A nanobody against a Fusobacterium DUF4325 protein

A glutamate on one helix of the target, a DUF4325 domain-containing protein from Fusobacterium, puts a negative charge into a site that otherwise offers hydrophobic side chains and polar loops. A computational model judges each design from its predicted interface, so structures and outcomes alike are computed rather than measured.

Target sequence: MLKIILIYLSLLQKEQLKKFFDEYTSDDFVFNKTKITVHLAKDYLGHDFVSRSLAKRILMNVEKFKIIVLDFENIDNIGQGFADEVFRVFKNKNPDITIVPVNMNEEIEFMINRAMKN

Starting nanobody: QVQLVESGGGMVQPGGSLRLSCAASGFYIQFFDMSWVRRAPGKGPEWVSTIDRFIGKPSYAESVEGRFTISRDNAKNTLYLQMNSLKPEDTALYYCAKHQQYRSGKEKIYWGQGTQVTVSS

Predicted structure:
């Protein structure tokens, strides 16, 4: 049985926890020229994020970076081909590149998890 | 569907070592910040260590720095805590935690059931 301990946050000051985790992932760890964030909704306005060809185009623009942060803010769904191209195919071709999805909803996380399964 | 199963706890003498494991399922640990948190008898939760999702950077509470090492194996989807030079004050129930960040900055933390570590002579 999964236990979700929301009471833990009430026992520790939320501000202290947030400050600690923010510091841990802070800008002091130089993400300088090796990291890029792609704001999918803003940077690719009007796209539906379904096809492998769109995934390939996005990744070609940023494959020089070591850390690619994909921001799913304001995106409700992605296609199986898109997810497979990003999280399986590209990952296999580029093992030195880290892809980190952020601001996922449950549907997007499900599609990514499915793509990660062989 | 998210499950976190801690193991590797037990009884050990002061100065001893233990390695805790956290087997994760329902998600891939590489995409999330992962932590160890402990709860000593009669005390509230205490943060122990975190490994970040971007570069795997570890951080530690002052009370354990230099003695504990957090690590992960993304292929096995498993988080680890190597505990060396254990002290009686390290006695606690140890939990593995997944930090889920949602849109609008909301945060949700998923916990396992914990594994007991007891350090006594």
């Amino acid at each position: 049985m999964l236990k979700i301990i929301l009471i833990y946050l009430s026992l520790l000051q939320k501000e202290q926890l947030k400050k600690f985790f923010d510091e841990y992932t802070s800008d002091d760890f130089v993400f300088n020229k090796t990291k890029i964030t792609v704001h999918l909704a803003k940077d690719y306005l009007g796209h539906d994020f379904v096809s492998r060809s769109l995934a390939k185009r996005i990744l070609m623009n940023v494959e020089k970076f070591k850390i690619i942060v994909l921001d799913f803010e304001n995106i409700d769904n992605i296609g199986q081909g898109f997810a497979d191209e990003v999280f399986r195919v590209f990952k296999n071709k580029n093992p030195d590149i880290t892809i980190v999805p952020v601001n996922m909803n449950e549907e997007i996380e499900f599609m990514i998890n499915r793509a990660m399964k062989n | 569907q998210v499950q976190l199963v801690e193991s590797g706890g037990g009884m050990v003498q002061p100065g001893g070592s233990l390695r805790l494991s956290c087997a994760a399922s329902g998600f891939y640990i590489q995409f999330f910040d992962m932590s160890w948190v402990r709860r000593a008898p009669g005390k509230g939760p205490e943060w122990v260590s975190t490994i970040d999702r971007f570069i795997g950077k570890p951080s530690y509470a002052e009370s354990v720095e230099g003695r504990f090492t957090i690590s992960r194996d993304n292929a096995k989807n498993t988080l680890y805590l190597q505990m060396n030079s254990l002290k009686p004050e390290d006695t606690a129930l140890y939990y593995c935690a997944k930090h889920q960040q949602y849109r609008s900055g909301k945060e949700k933390i998923y916990w396992g059931q914990g594994t007991q570590v007891t350090v006594s002579s």

Numbering runs sequentially along each chain, not by an antibody scheme. At the start, the binder's CDR1 lays Y28, F31 and F32 against the target, and CDR2 puts R53 and F54 on target V100. In CDR3, K98 forms a salt bridge with that glutamate, E109, while R103 reaches the target's loops. Each variant is made from the baseline, the best design so far.

With F31→I/D33→L/S59→Y, predicted binding weakens sharply. Binder F31 normally sits against target F87, P101, I112 and M116, whereas D33 and S59 contribute little contact. The variant cannot be placed reliably. Losing an aromatic ring from that hydrophobic patch is a plausible cause, though the three changes are not separated.

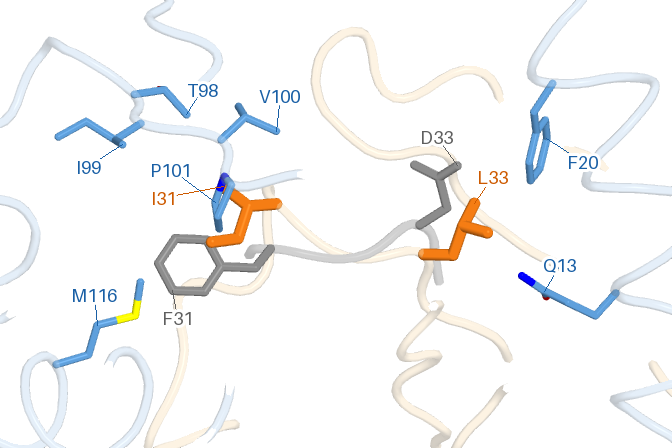
F31→I and D33→L near target V100, P101 and M116, with old side chains gray, new ones orange and target residues blue. These views use one predicted model apiece and draw its polar contacts as dashes; the text goes by what most predictions agree on, which may be fewer bonds.

The modelled interface for G26→Y/R53→V is likely far worse than the baseline's. Binder G26 has a backbone hydrogen bond to target N113, and R53 lies on target V100. No dependable pose emerges afterward. Tyrosine may restrict a backbone that glycine leaves flexible, or valine may lack arginine's reach.

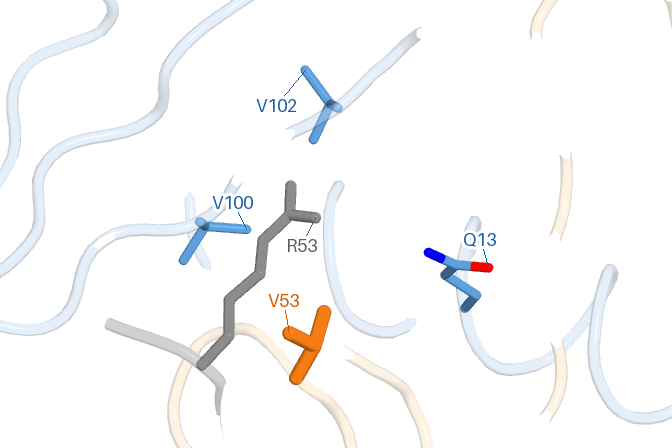
R53→V beside target V100 and V102.

F31→V/S104→N makes predicted binding much weaker. Binder S104 has no stable partner, so suspicion again falls on F31, since valine would cover much less of target F87 and P101. The model finds no convincing arrangement in which to check this.

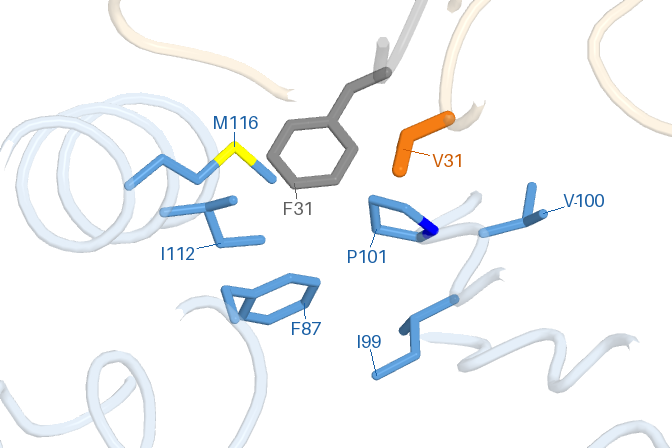
F31→V among target F87, P101, I112 and M116.

With F31→R/G56→P/R103→L, computed binding falls steeply, and the pose becomes uncertain. Arginine brings charge to the hydrophobic patch, and proline constrains CDR2 at a position without steady contact. Leucine cannot reproduce binder R103's hydrogen bonds to the backbone of target F72, I75 and N103, or its salt bridge to D76. Any of these could hurt.

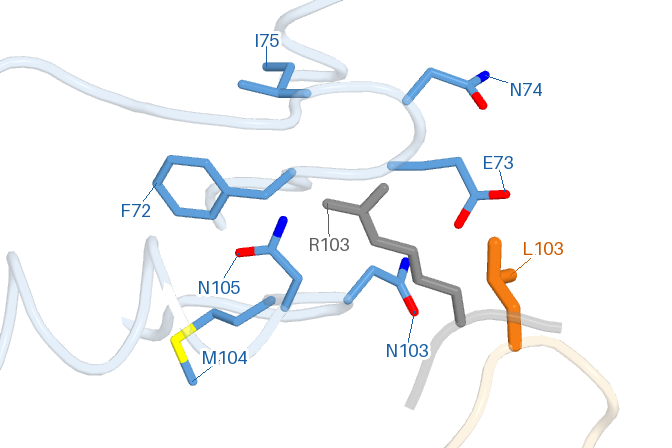
R103→L laid onto the earlier pose, near target F72, I75 and N103.

For Y28→F/R53→P/S104→R, the predicted interface is probably much poorer than the baseline's. Binder Y28, which rests on target N113 and M116, loses only its hydroxyl, and S104 has no regular contact to lose. Proline removes R53's long side chain from target V100 and may distort CDR2, but without a trustworthy pose the cause stays open.

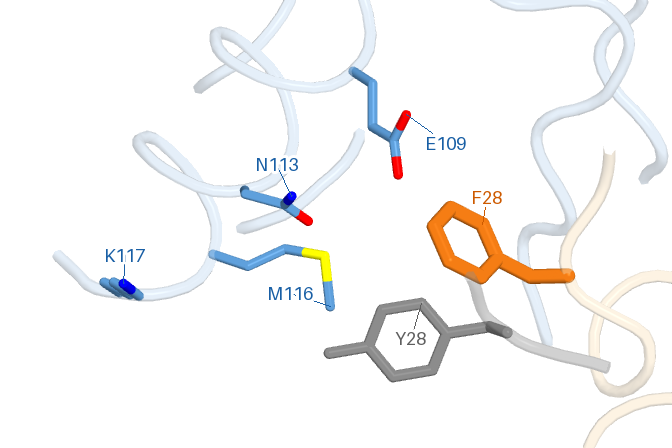
Y28→F beside target N113, M116 and K117.

F32→R/T50→A/K57→H makes modelled binding far weaker. In the baseline, binder F32 leans on target M104, T50 grazes target F20 and Y24, and K57 meets that tyrosine through packing and a backbone hydrogen bond. The variant has no clear placement. A charged arginine may be a poor substitute for a ring beside methionine.

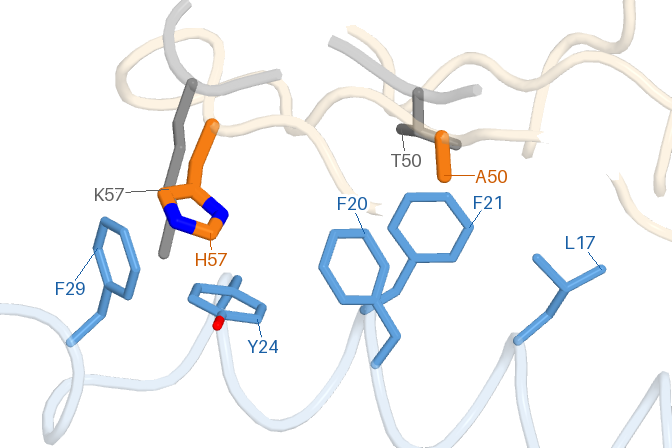
T50→A and K57→H near target F20 and Y24.

With Y28→F/R53→Q/K57→E, expected binding drops heavily. All three binder positions touch the target beforehand, at N113 and M116, at V100 and at Y24 respectively, and their new contacts cannot be established. Y28→F has now appeared in two losing variants, but never alone, so the hydroxyl's importance is unproven.

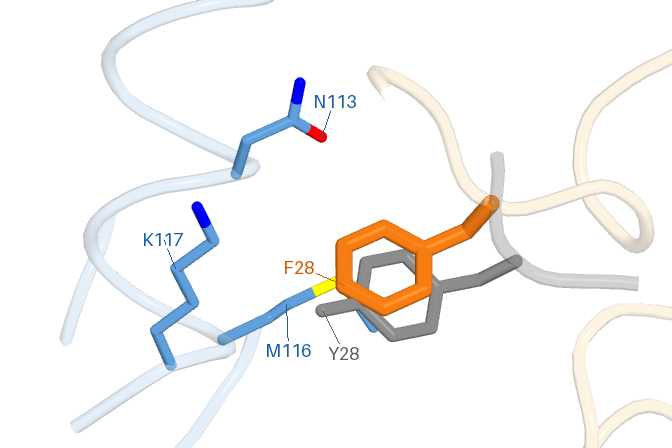
Y28→F with target N113 and M116.

The computed interface for S59→I/K108→F is likely on a par with the baseline's. Isoleucine settles against target F20, which serine only brushes, while phenylalanine trades lysine's packing on target I4 for a glancing touch on I7. Elsewhere, binder Y102 gains contact with target N105 and E106, and binder G26 loses its hydrogen bond. Gains and losses may cancel, and the starting design remains the baseline.

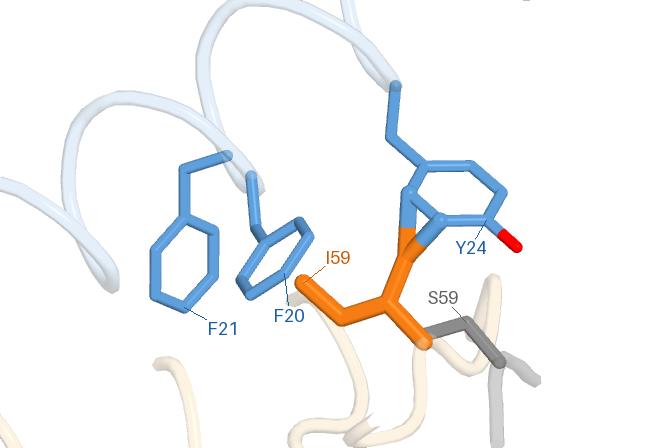
S59→I beside target F20, F21 and Y24.

D52→R/K57→D makes predicted binding much weaker. Both binder residues originally lie against target Y24, and both have their charge reversed. That could disturb CDR2 itself or its fit around the tyrosine, but the model offers no reliable pose to tell these apart.

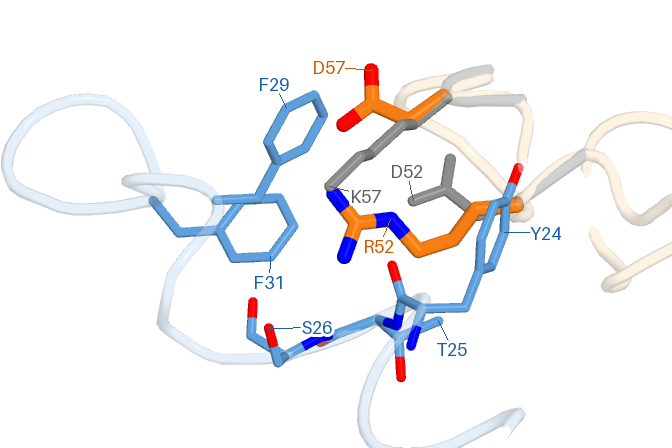
D52→R and K57→D laid onto the earlier pose, near target Y24, T25 and S26.

With F32→Y/D33→Y/R103→Y, modelled binding weakens, and the binder's placement is unresolved. Position 32 keeps a ring that could still meet target M104, and position 33 gains bulk where it has no steady contact. At binder position 103, a rigid tyrosine with one hydroxyl seems ill suited to replace arginine's hydrogen bonds to the target backbone.

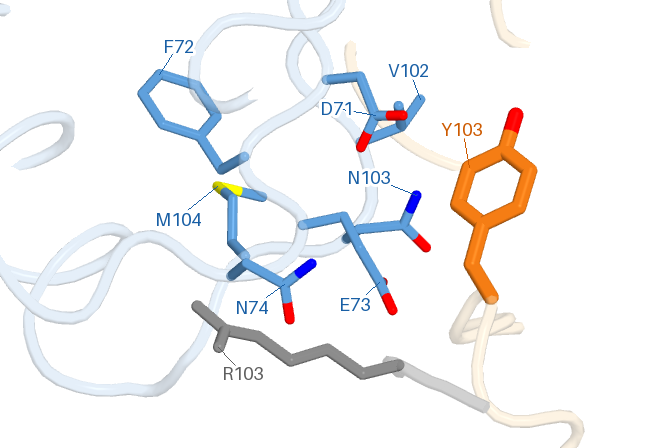
R103→Y laid onto the earlier pose, near target F72, E73 and N103.

The predicted interface for I55→D/S104→G is likely better than the baseline's, and both changes carry forward. Binder I55 skims target F31 and I67, the aspartate skims only I67, and the new glycine just reaches target E73. The pose shifts, bringing binder F54 onto target V102, while binder G26 loses its bond to target N113 and binder D52 leaves target Y24. The changed residues' own contacts do not explain the gain, which may come from the loops settling differently.

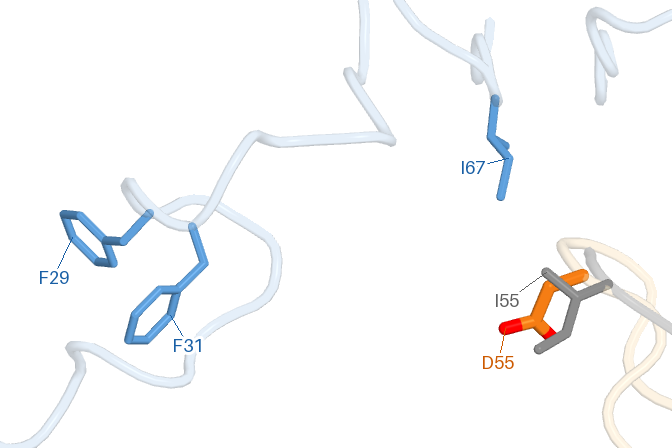
I55→D near target F29, F31 and I67.

F31→Y/R53→N/F54→V makes computed binding far weaker than this new baseline's, with no credible pose. Tyrosine adds a hydroxyl at the hydrophobic patch around target F87. The shorter side chains at binder positions 53 and 54 would probably give up packing on the target's strand valines, V69, V100 and V102. The loss cannot be assigned to one change.

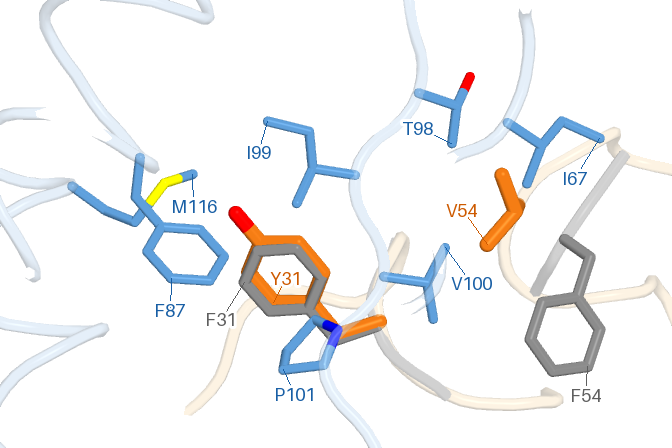
F31→Y and F54→V laid onto the earlier pose, near target F87, V100 and P101.

With F32→Y/Y102→G/R103→Q, predicted binding improves greatly, and this variant becomes the baseline. Binder Y32 keeps the packing on target M104 and adds a hydrogen bond to E109. Binder Q103 preserves arginine's hydrogen bonds to the backbone of target F72, I75 and N103, and rests on E73 and N103 instead of N105. Binder G102, like the tyrosine before it, makes only light contact, but the pose shifts and the backbone of binder G104 now bonds to target E73.

A shorter hydrogen-bonding side chain between two glycines may let CDR3 fit the target's loops more closely. No single change can take the credit, and F32→Y also appears in an earlier losing variant, so its company evidently matters.

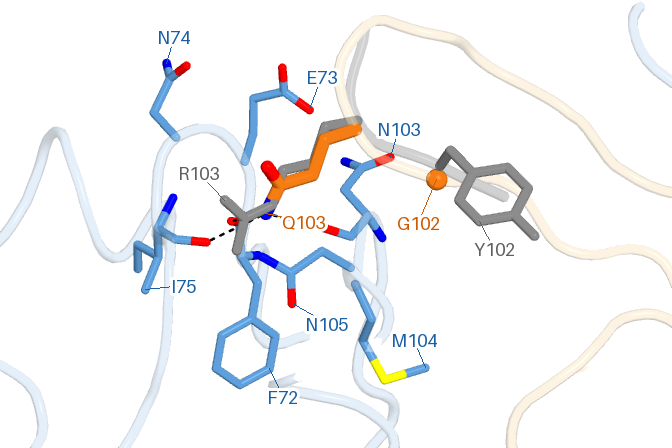
R103→Q and Y102→G near target F72, E73, I75 and N103, with the old binder laid onto the new pose.

For R53→Q/Q100→H/E107→Y, the modelled interface is likely worse than the baseline's. In a shifted pose, glutamine at 53 only grazes target V100 and V102. Binder Q100's hydrogen bond to target E109 gives way to one from histidine to the backbone of target M104. Binder Y107 finds new packing on target K14, apparently too little to compensate.

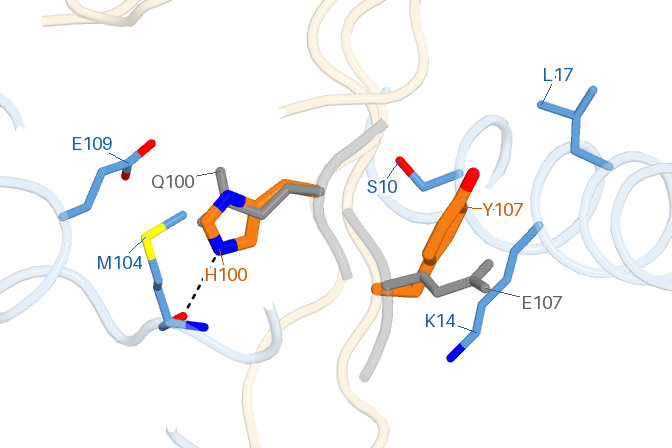
E107→Y and Q100→H near target K14, M104 and E109, with the old binder laid onto the new pose.

D52→N/Q101→Y/E107→Y leaves expected binding about the same, and the changes are not kept. These binder positions have little or no contact beforehand. After a shift in pose, N52 bonds to the backbone of target T25, Y101 lies on target K18, Y107 on target L17, and framework W47 on target Y24. The contacts alone do not explain why so much added surface brings no benefit.

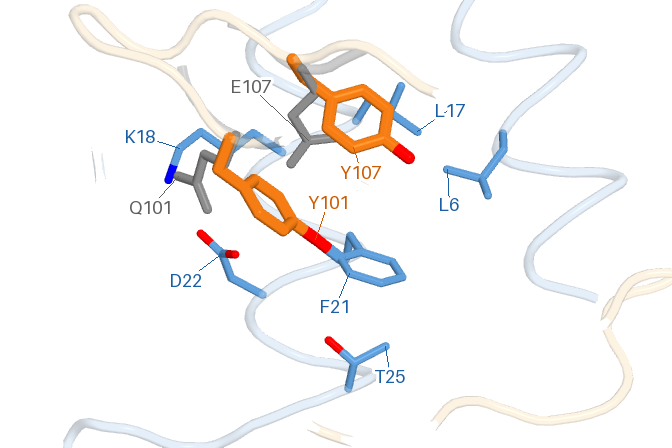
Q101→Y and E107→Y near target L17 and K18, with the old binder laid onto the new pose.

With G26→R/F27→H/Y32→M, predicted binding weakens severely. The pose moves and light contacts become firmer, with the backbone of binder R26 bonding to target N113, H27 to target E109, and Q101 to target N103. Binder M32, however, loses tyrosine's packing on target M104 and hardly reaches E109. The new bonds seem not to replace that ring, consistent with the earlier loss involving F32→R.

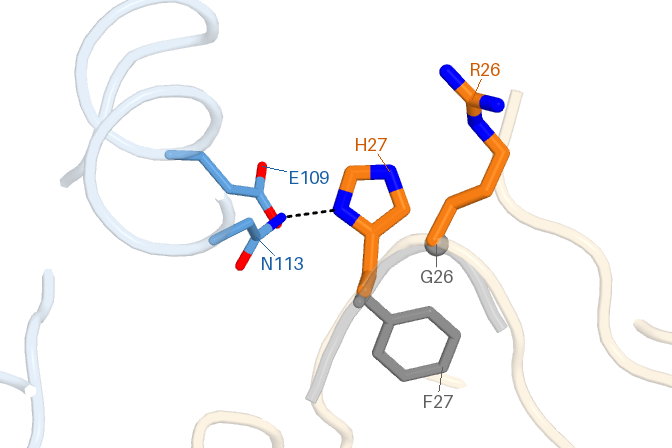
F27→H and G26→R beside target E109 and N113.

The best design overall carries F32→Y/I55→D/Y102→G/R103→Q/S104→G. It is predicted to bind far better than the start, although confidence in its interface is only moderate.

Final nanobody: QVQLVESGGGMVQPGGSLRLSCAASGFYIQFYDMSWVRRAPGKGPEWVSTIDRFDGKPSYAESVEGRFTISRDNAKNTLYLQMNSLKPEDTALYYCAKHQQGQGGKEKIYWGQGTQVTVSS

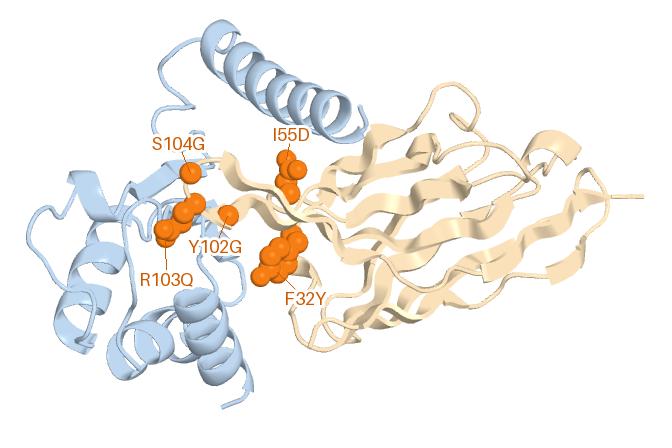
The whole final complex, with the target pale blue, the binder pale orange and side chains that differ from the start as orange spheres.

The predictions favor a binder that covers this target's hydrophobic surfaces with aromatic rings: F31 on target F87, P101 and M116, Y28 on target N113 and M116, and F54 on the strand valines, with the long R53 alongside. Target E109 is best met by a set of polar partners, the charge of binder K98 and hydrogen bonds from Q100 and Y32, whose ring also covers target M104. For the target's loop backbone, the favored arrangement is a glutamine at binder position 103 flanked by glycines.

Because the changes come in groups, the cautions are inferences too. The predictions argue against replacing binder F31 or R53, removing the ring at 32 or 54, or putting leucine or tyrosine at 103. Every variant that replaces binder K57 also fares badly, and extra contacts along the target's N-terminal stretch bring no computed gain in the combinations tried.